A nanobody against human Retrotransposon Gag-like protein 8C

The target was human Retrotransposon Gag-like protein 8C. Its site combined hydrophobic helical residues with neighbouring loops rich in aspartate and glutamate.

Target sequence: MDGRVQLIKALLALPIRPATRRWRNPIPFPETFDGDTDRLPEFIVQTGSYMFVDENTFSSDALKVTFLITRLTGPALQWVIPYIKKESPLLNDYRGFLAEMKRVFGWEEDEDF

Starting nanobody sequence: EVQLVESGGGLVQPGGSLRLSCAASGFTISDGFMSWVRQAPGKGLEWIGRILIPGVTNYNPSLKSLVTISRDNSKNTLYLQMNSLRAEDTATYYCAKSLGPGGGRSHRLKGLDYWGQGTTVTVSS

Co-folded model of the target and the binder:
């Protein structure tokens, strides 16, 4: 009887399968943006939320802008390519990059009426 | 003075193609958002699509396979290419300009501040 209890305890104590569970971002992975103006507000909120909760990964403006670019597809991706080729300062300026996206893809910031 | 003048309308047979032009003056066409809108006889306005500052186009999903919007910045002119035309495409076609990014809201027709006179397309056998 005591031997079986000791065997079970020994088996439960063995580190034969380390239960490493990496932290996962609780925000859903952001959908891509193809340049449809109607989807730009969602894109900004989804990517912003995803980055906000993971400051270790998104520790610089360059990393934040790079992440945004990975979420661009089709015409929106084609739009950003010249900025990358010319090494635009906006690639290191997250707020500036967002402002440029809002300007060129048409997010209205002031009154509608 | 901002002016928009559409041209290229006319009579076309079903299945045909047509390219409409919108000559702009008083502003640089690539500095703003330009739209195409149509109105069939007795119907309301139907948004066709728009071209944004970087040249990206957004289309009404129901028309996307039939239309292509482009521009020629050297001529300050917006184009609407229409293919596989049907009788239901009979309408007056307008180009329109927004003062701001207005189309980024929830309504595609909202914020169109300047309109051309329109050009009429008739699709009839």
């Amino acid at each position: 009887m005591d031997g079986r209890v000791q065997l079970i305890k020994a088996l439960l104590a063995l580190p034969i399968r380390p239960a490493t569970r990496r932290w996962r971002n609780p925000i859903p992975f952001p959908e891509t943006f193809d340049g449809d103006t109607d989807r730009l507000p969602e894109f900004i909120v989804q990517t912003g939320s995803y980055m906000f909760v993971d400051e270790n990964t998104f520790s610089s403006d360059a990393l934040k802008v790079t992440f945004l670019i990975t979420r661009l597809t089709g015409p929106a991706l084609q739009w950003v390519i010249p900025y990358i080729k010319k090494e635009s300062p906006l690639l290191n300026d997250y707020r500036g990059f967002l402002a440029e996206m809002k300007r060129v893809f048409g997010w209205e910031e002031d009154e509608d009426f | 003075e901002v002016q928009l003048v559409e041209s290229g309308g006319g009579l076309v047979q079903p299945g045909g193609s047509l390219r409409l032009s919108c000559a702009a003056s008083g502003f640089t066409i690539s500095d703003g958002f330009m739209s195409w809108v149509r109105q069939a006889p007795g119907k309301g306005l139907e948004w066709i699509g728009r071209i944004l500052i970087p040249g990206v186009t957004n289309y009404n999903p129901s028309l996307k396979s039939l239309v292509t919007i482009s521009r020629d910045n050297s001529k300050n002119t917006l184009y609407l290419q229409m293919n596989s035309l049907r009788a239901e495409d009979t309408a007056t076609y307008y180009c329109a300009k927004s003062l701001g990014p207005g189309g980024g809201r929830s309504h595609r027709l909202k914020g169109l501040d300047y309109w051309g006179q329109g050009t009429t397309v008739t699709v009839s056998s």

All structures and effects described here came from computation rather than experiment. Residues were numbered sequentially along each chain, without an antibody numbering scheme.

At the start, the binder's CDR2 loop lay against target Pro75, Trp79, Val104 and Phe105, while CDR1 and CDR3 both met target Gly106. Each mutant was made from the best design so far, called the parent sequence.

With alanine in place of Pro54 in CDR2 and valine in place of Pro101 in CDR3, the binder was predicted to hold the target more tightly than the parent sequence did. Ala54 kept proline's contacts with target Trp79 and Val104, added Phe105, and formed a backbone hydrogen bond with Val104. Unlike proline, alanine has an amide hydrogen to donate, which may explain that bond. Binder Pro101 had rested on target Gly106 and Glu108, whereas valine found no lasting partner. Both substitutions were carried forward, their separate contributions unknown.

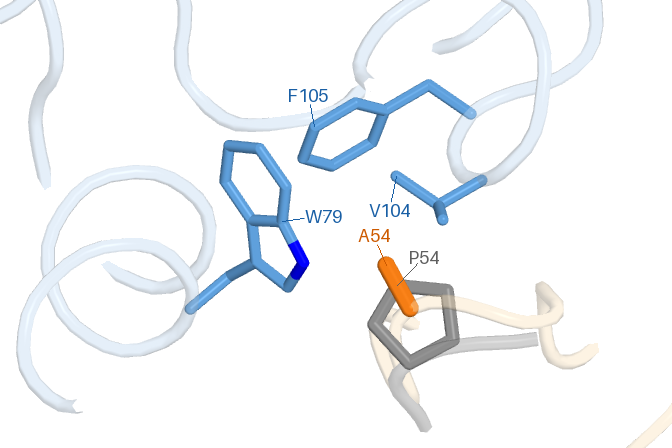
Alanine in place of binder Pro54, with the old side chain gray, the new one orange, and target Trp79, Val104 and Phe105 blue. Only one of the repeated predictions is pictured each time, with dashes for its possible hydrogen bonds; the text follows the consensus of the predictions, so the two can differ.

For histidine in place of Phe33 in CDR1, the computed call was better binding. Histidine gave up phenylalanine's contact with target Phe105, stayed against Val104 and Gly106, and hydrogen-bonded to the backbone of Arg103. A polar ring plausibly suited this exposed backbone. Binder Val101 also settled against target Thr37 and Gly106, bonding to the latter's backbone, although binder Arg50 lost its salt bridge to target Asp38. This mutant became the parent sequence.

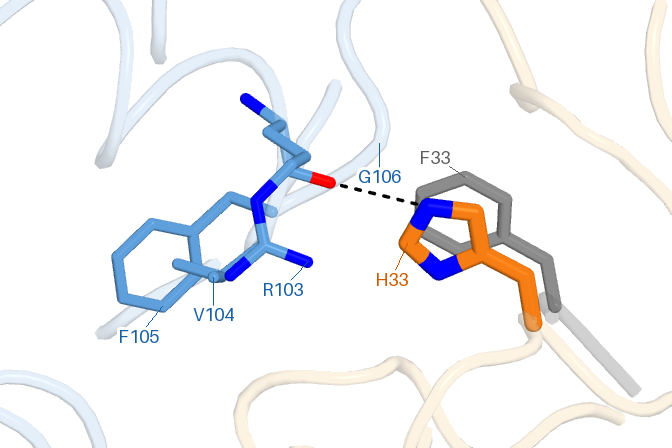
Histidine in place of binder Phe33, beside target Arg103, Val104, Phe105 and Gly106.

Given valine in place of Ala54, the binder was expected to fall far short of the parent sequence. Alanine had fitted against target Trp79, Val104 and Phe105, but the mutant could not be placed reliably on the target. A branched side chain may have crowded this spot, which had accepted alanine and proline's compact ring. Alanine stayed.

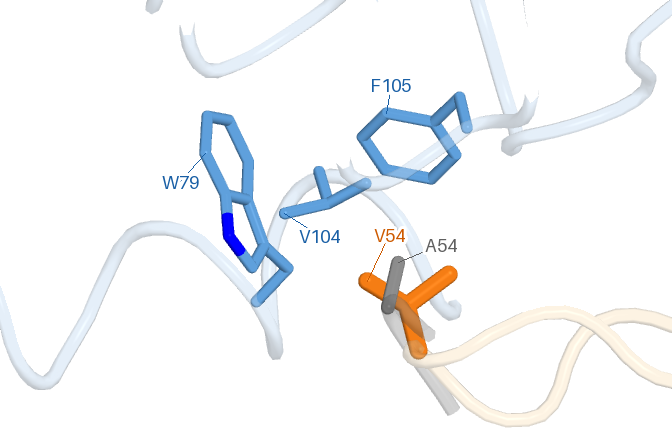
Valine in place of binder Ala54, with target Trp79, Val104 and Phe105.

Proline in place of Gly103 and tyrosine in place of Lys110, both in CDR3, seemed to hurt predicted binding. Glycine had grazed target Asp38 and Trp107, and proline added only a light touch on Pro41. Tyrosine brushed target Asp110, where lysine had made no stable contact. Meanwhile binder Gly102 lost its backbone hydrogen bond to target Gly106, a possible cause of the decline. The pair was dropped.

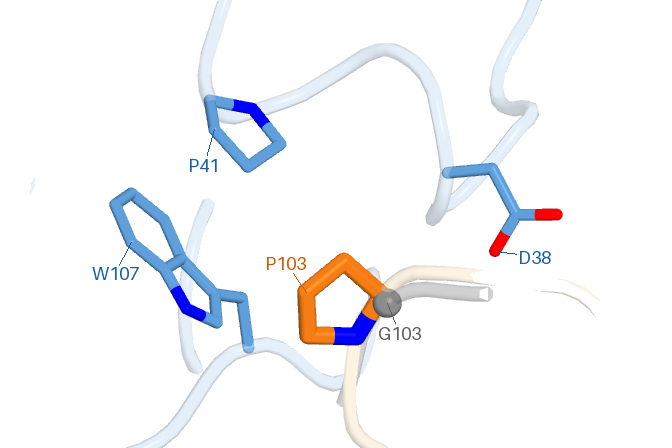
Proline in place of binder Gly103 in the double mutant, near target Asp38, Pro41 and Trp107.

Relative to the parent sequence, proline in place of Gly103 alone gave an equivalent binder in the prediction. Proline now sat against target Pro41 and Trp107, and CDR3 gained hydrogen bonds to target Glu108 and Glu111, but binder Val101 left target Thr37 and Gly106. The trade appeared even, and glycine was retained. This suggested that the previous decline involved the tyrosine, alone or in combination with proline.

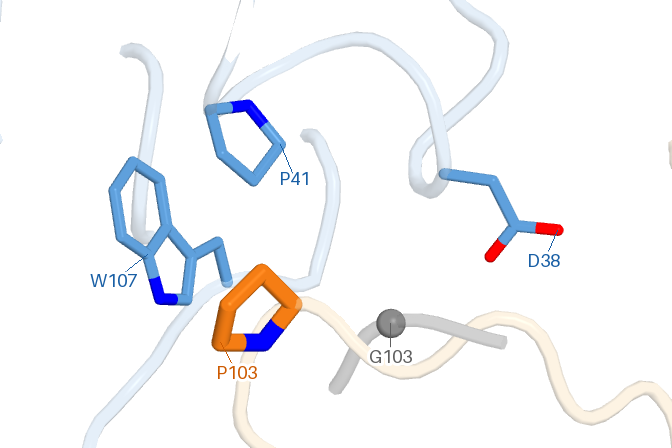
Proline alone in place of binder Gly103, near target Asp38, Pro41 and Trp107.

Applied to the binder's CDR3, serine in place of Arg105 and tyrosine in place of Arg108 were predicted to be neutral. Neither arginine had a steady partner in the parent sequence, and their replacements merely skimmed target Asp38, so little seemed to be at stake. Neither substitution was kept.

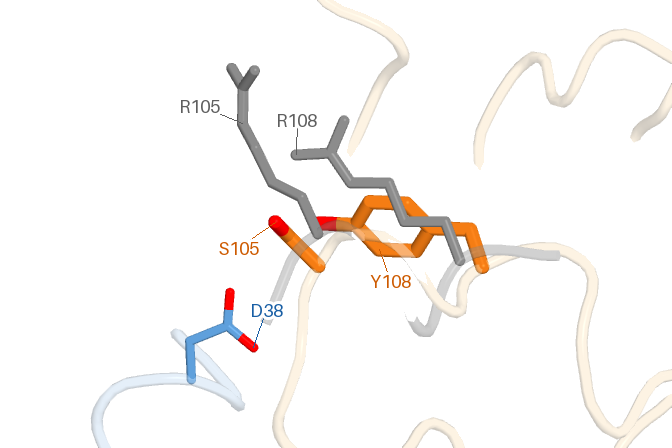
Serine and tyrosine in place of binder Arg105 and Arg108, with target Asp38.

With valine in place of Leu52 in CDR2 and arginine in place of Gly102 in CDR3, the modelled binder held on about as tightly as the parent sequence. Valine, like leucine, lay against target Phe105. Arginine reached target Phe113, but the binder shifted, and its positions 101 and 102 both lost their backbone bonds to target Gly106. New contacts, including a hydrogen bond from binder Arg50 to target Thr37, may have compensated. The parent sequence stood.

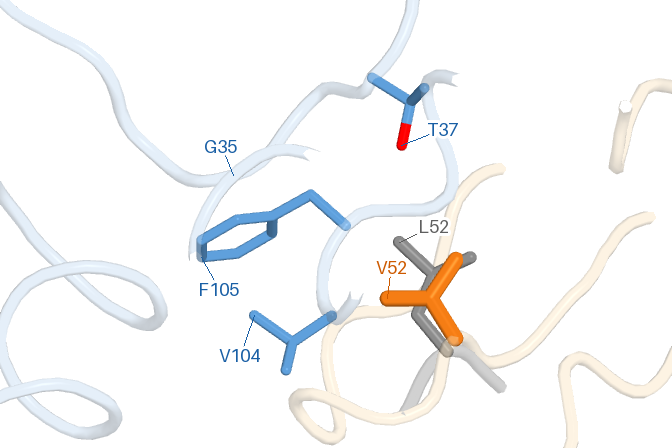
Valine in place of binder Leu52, with target Gly35, Thr37, Val104 and Phe105.

For phenylalanine in place of His33 and proline in place of Val101, both starting residues of the binder, the computed call was worse binding. Phenylalanine regained target Phe105 but could not make histidine's hydrogen bond to Arg103. Proline only brushed that arginine, the binder shifted, and both backbone bonds to target Gly106 disappeared. The restored salt bridge from binder Arg50 to target Asp38 apparently did not cover these losses, and the mutant was discarded.

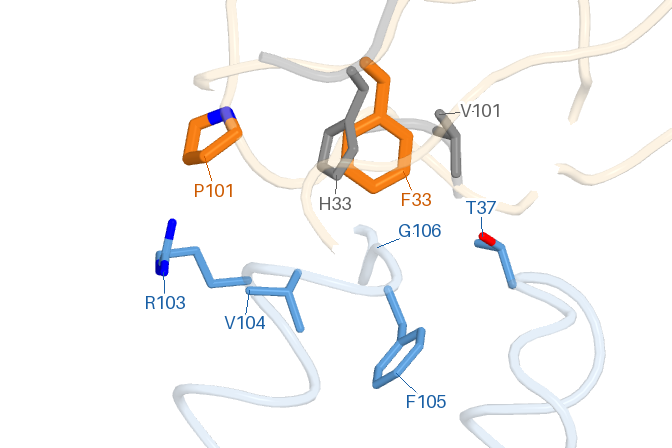
Phenylalanine and proline in place of binder His33 and Val101, with target Thr37 and Arg103 through Gly106.

Given isoleucine in place of both His33 and Val101, the binder was expected to fall far below the parent sequence. The old residues had hydrogen-bonded to the backbone of target Arg103 and Gly106, but the mutant yielded no dependable complex, so no new contacts could explain the result. Loss of the polar ring or extra bulk in CDR3 might have been responsible. Neither substitution was kept.

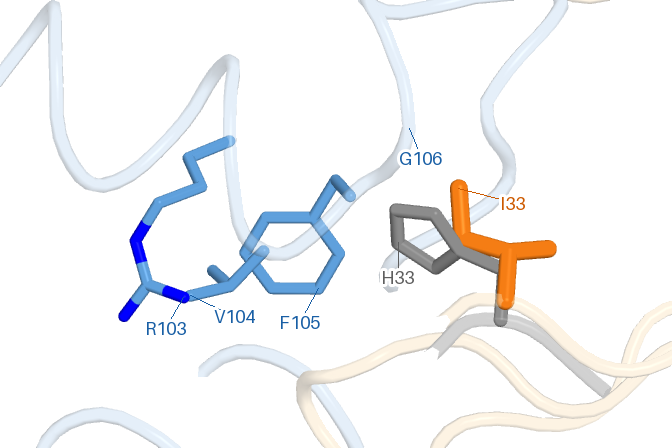
Isoleucine in place of binder His33, with target Arg103 through Gly106.

Valine in place of Leu52 with lysine in place of Asn58, both in CDR2, seemed to help predicted binding. Valine preserved the contact with target Phe105. Asparagine had only grazed target Thr37, whereas the longer, positively charged lysine formed salt bridges with target Asp36 and Asp38. That charge pairing offered a likely explanation, although lysine was never tested alone. Both substitutions entered the parent sequence.

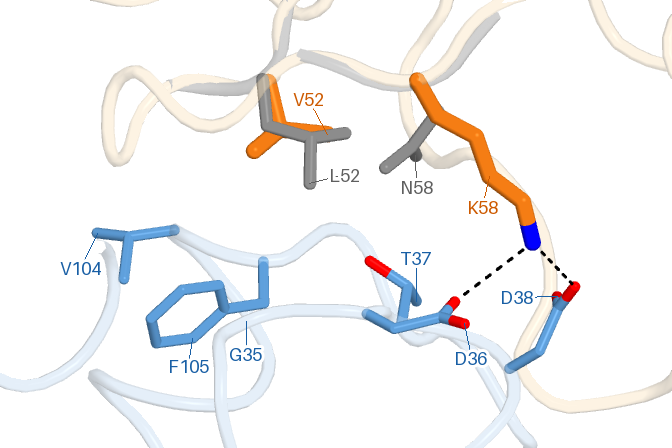
Valine and lysine in place of binder Leu52 and Asn58, with target Gly35 through Asp38, Val104 and Phe105.

Relative to this parent sequence, tryptophan in place of Gly103 in CDR3 left predicted binding about equal. Glycine had lightly touched target Asp38, while the large ring leaned on target Pro41, and nearby binder residues gained hydrogen bonds to target Asp38 and Asp110. The contacts did not explain why these additions brought no benefit. Glycine remained.

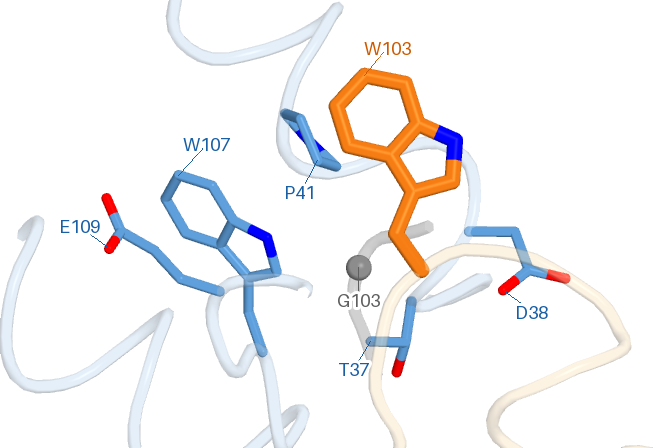
Tryptophan in place of binder Gly103, near target Asp38, Pro41 and Trp107.

Applied to CDR2, lysine in place of Val56 was predicted to be detrimental. Valine had nestled against target Gly35, Pro75 and Phe105. Lysine kept the first two, reached target Asp36 and formed a salt bridge with Asp34, but lost Phe105. Hydrophobic contact with that ring was probably worth more here than another charge pair, and valine stayed.

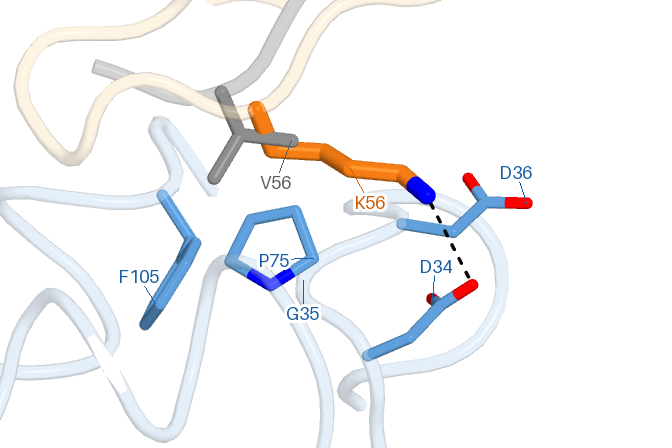
Lysine in place of binder Val56, with target Asp34, Gly35, Asp36, Pro75 and Phe105.

With arginine in place of Gly104 in CDR3, the binder was predicted to hold on slightly more tightly than the parent sequence. Glycine had made only glancing contact with target Asp38. Arginine lay against target Asp110 and formed a salt bridge with Asp112. Its charge suited this acidic tail, though exposure to water may have limited the gain. The substitution was carried forward.

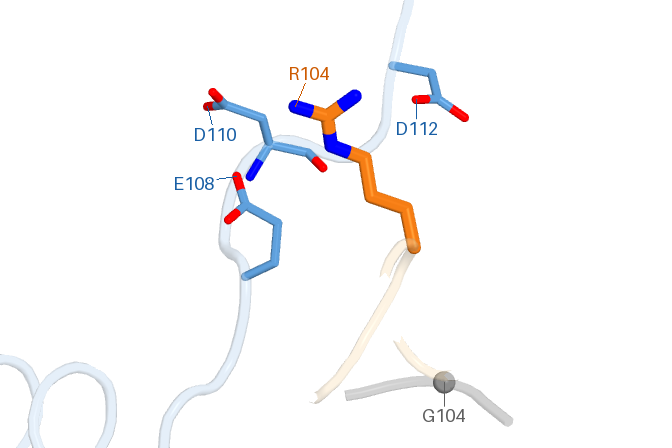
Arginine in place of binder Gly104, with the old binder overlaid on the new pose beside target Glu108, Asp110 and Asp112.

For arginine in place of Lys58 in CDR2, the computed call was no real difference. Both side chains bridged target Asp36 and Asp38, suggesting that either long, positive residue would serve. Binder Arg104 also gained contacts with target Glu109 and Glu111, without evident benefit. Lysine was retained.

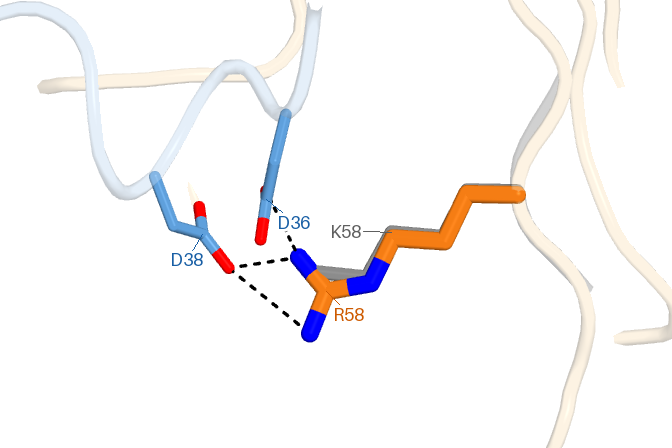
Arginine in place of binder Lys58, with target Asp36 and Asp38.

The best design overall carried His33, Val52, Ala54, Lys58, Val101 and Arg104. It was predicted to bind far better than the starting nanobody, with a confidently modelled interface.

Final sequence: EVQLVESGGGLVQPGGSLRLSCAASGFTISDGHMSWVRQAPGKGLEWIGRIVIAGVTKYNPSLKSLVTISRDNSKNTLYLQMNSLRAEDTATYYCAKSLGVGGRRSHRLKGLDYWGQGTTVTVSS

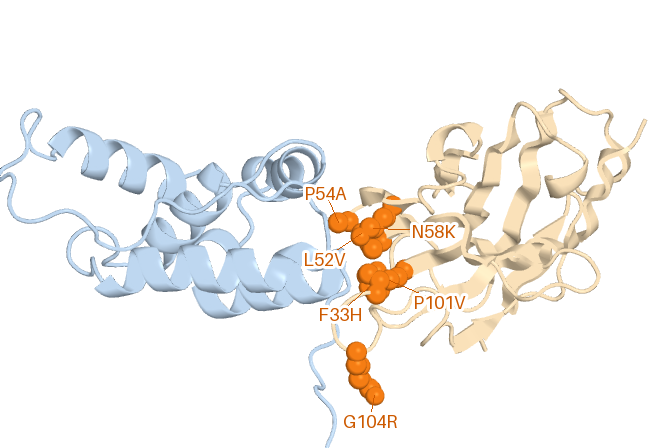
The final complex, with the target pale blue, the binder pale orange, and side chains that differ from the start as orange spheres.

Taken together, the predictions favored compact hydrophobic residues in CDR2, where binder Val52, Ile53, Ala54 and Val56 covered the patch formed by target Pro75, Trp79, Val104 and Phe105. Beside that patch they favored hydrogen bonds to the target's backbone, from binder His33 to target Arg103 and from binder Val101 and Gly102 to target Gly106. Positive charge suited the acidic edges, with lysine or arginine at binder position 58 facing target Asp36 and Asp38 and, more modestly, arginine at 104 facing target Asp112. Larger residues at binder position 103 offered no advantage. The predictions argued against giving the binder valine at 54, lysine at 56, isoleucines together at 33 and 101, or tyrosine at 110 alongside proline at 103.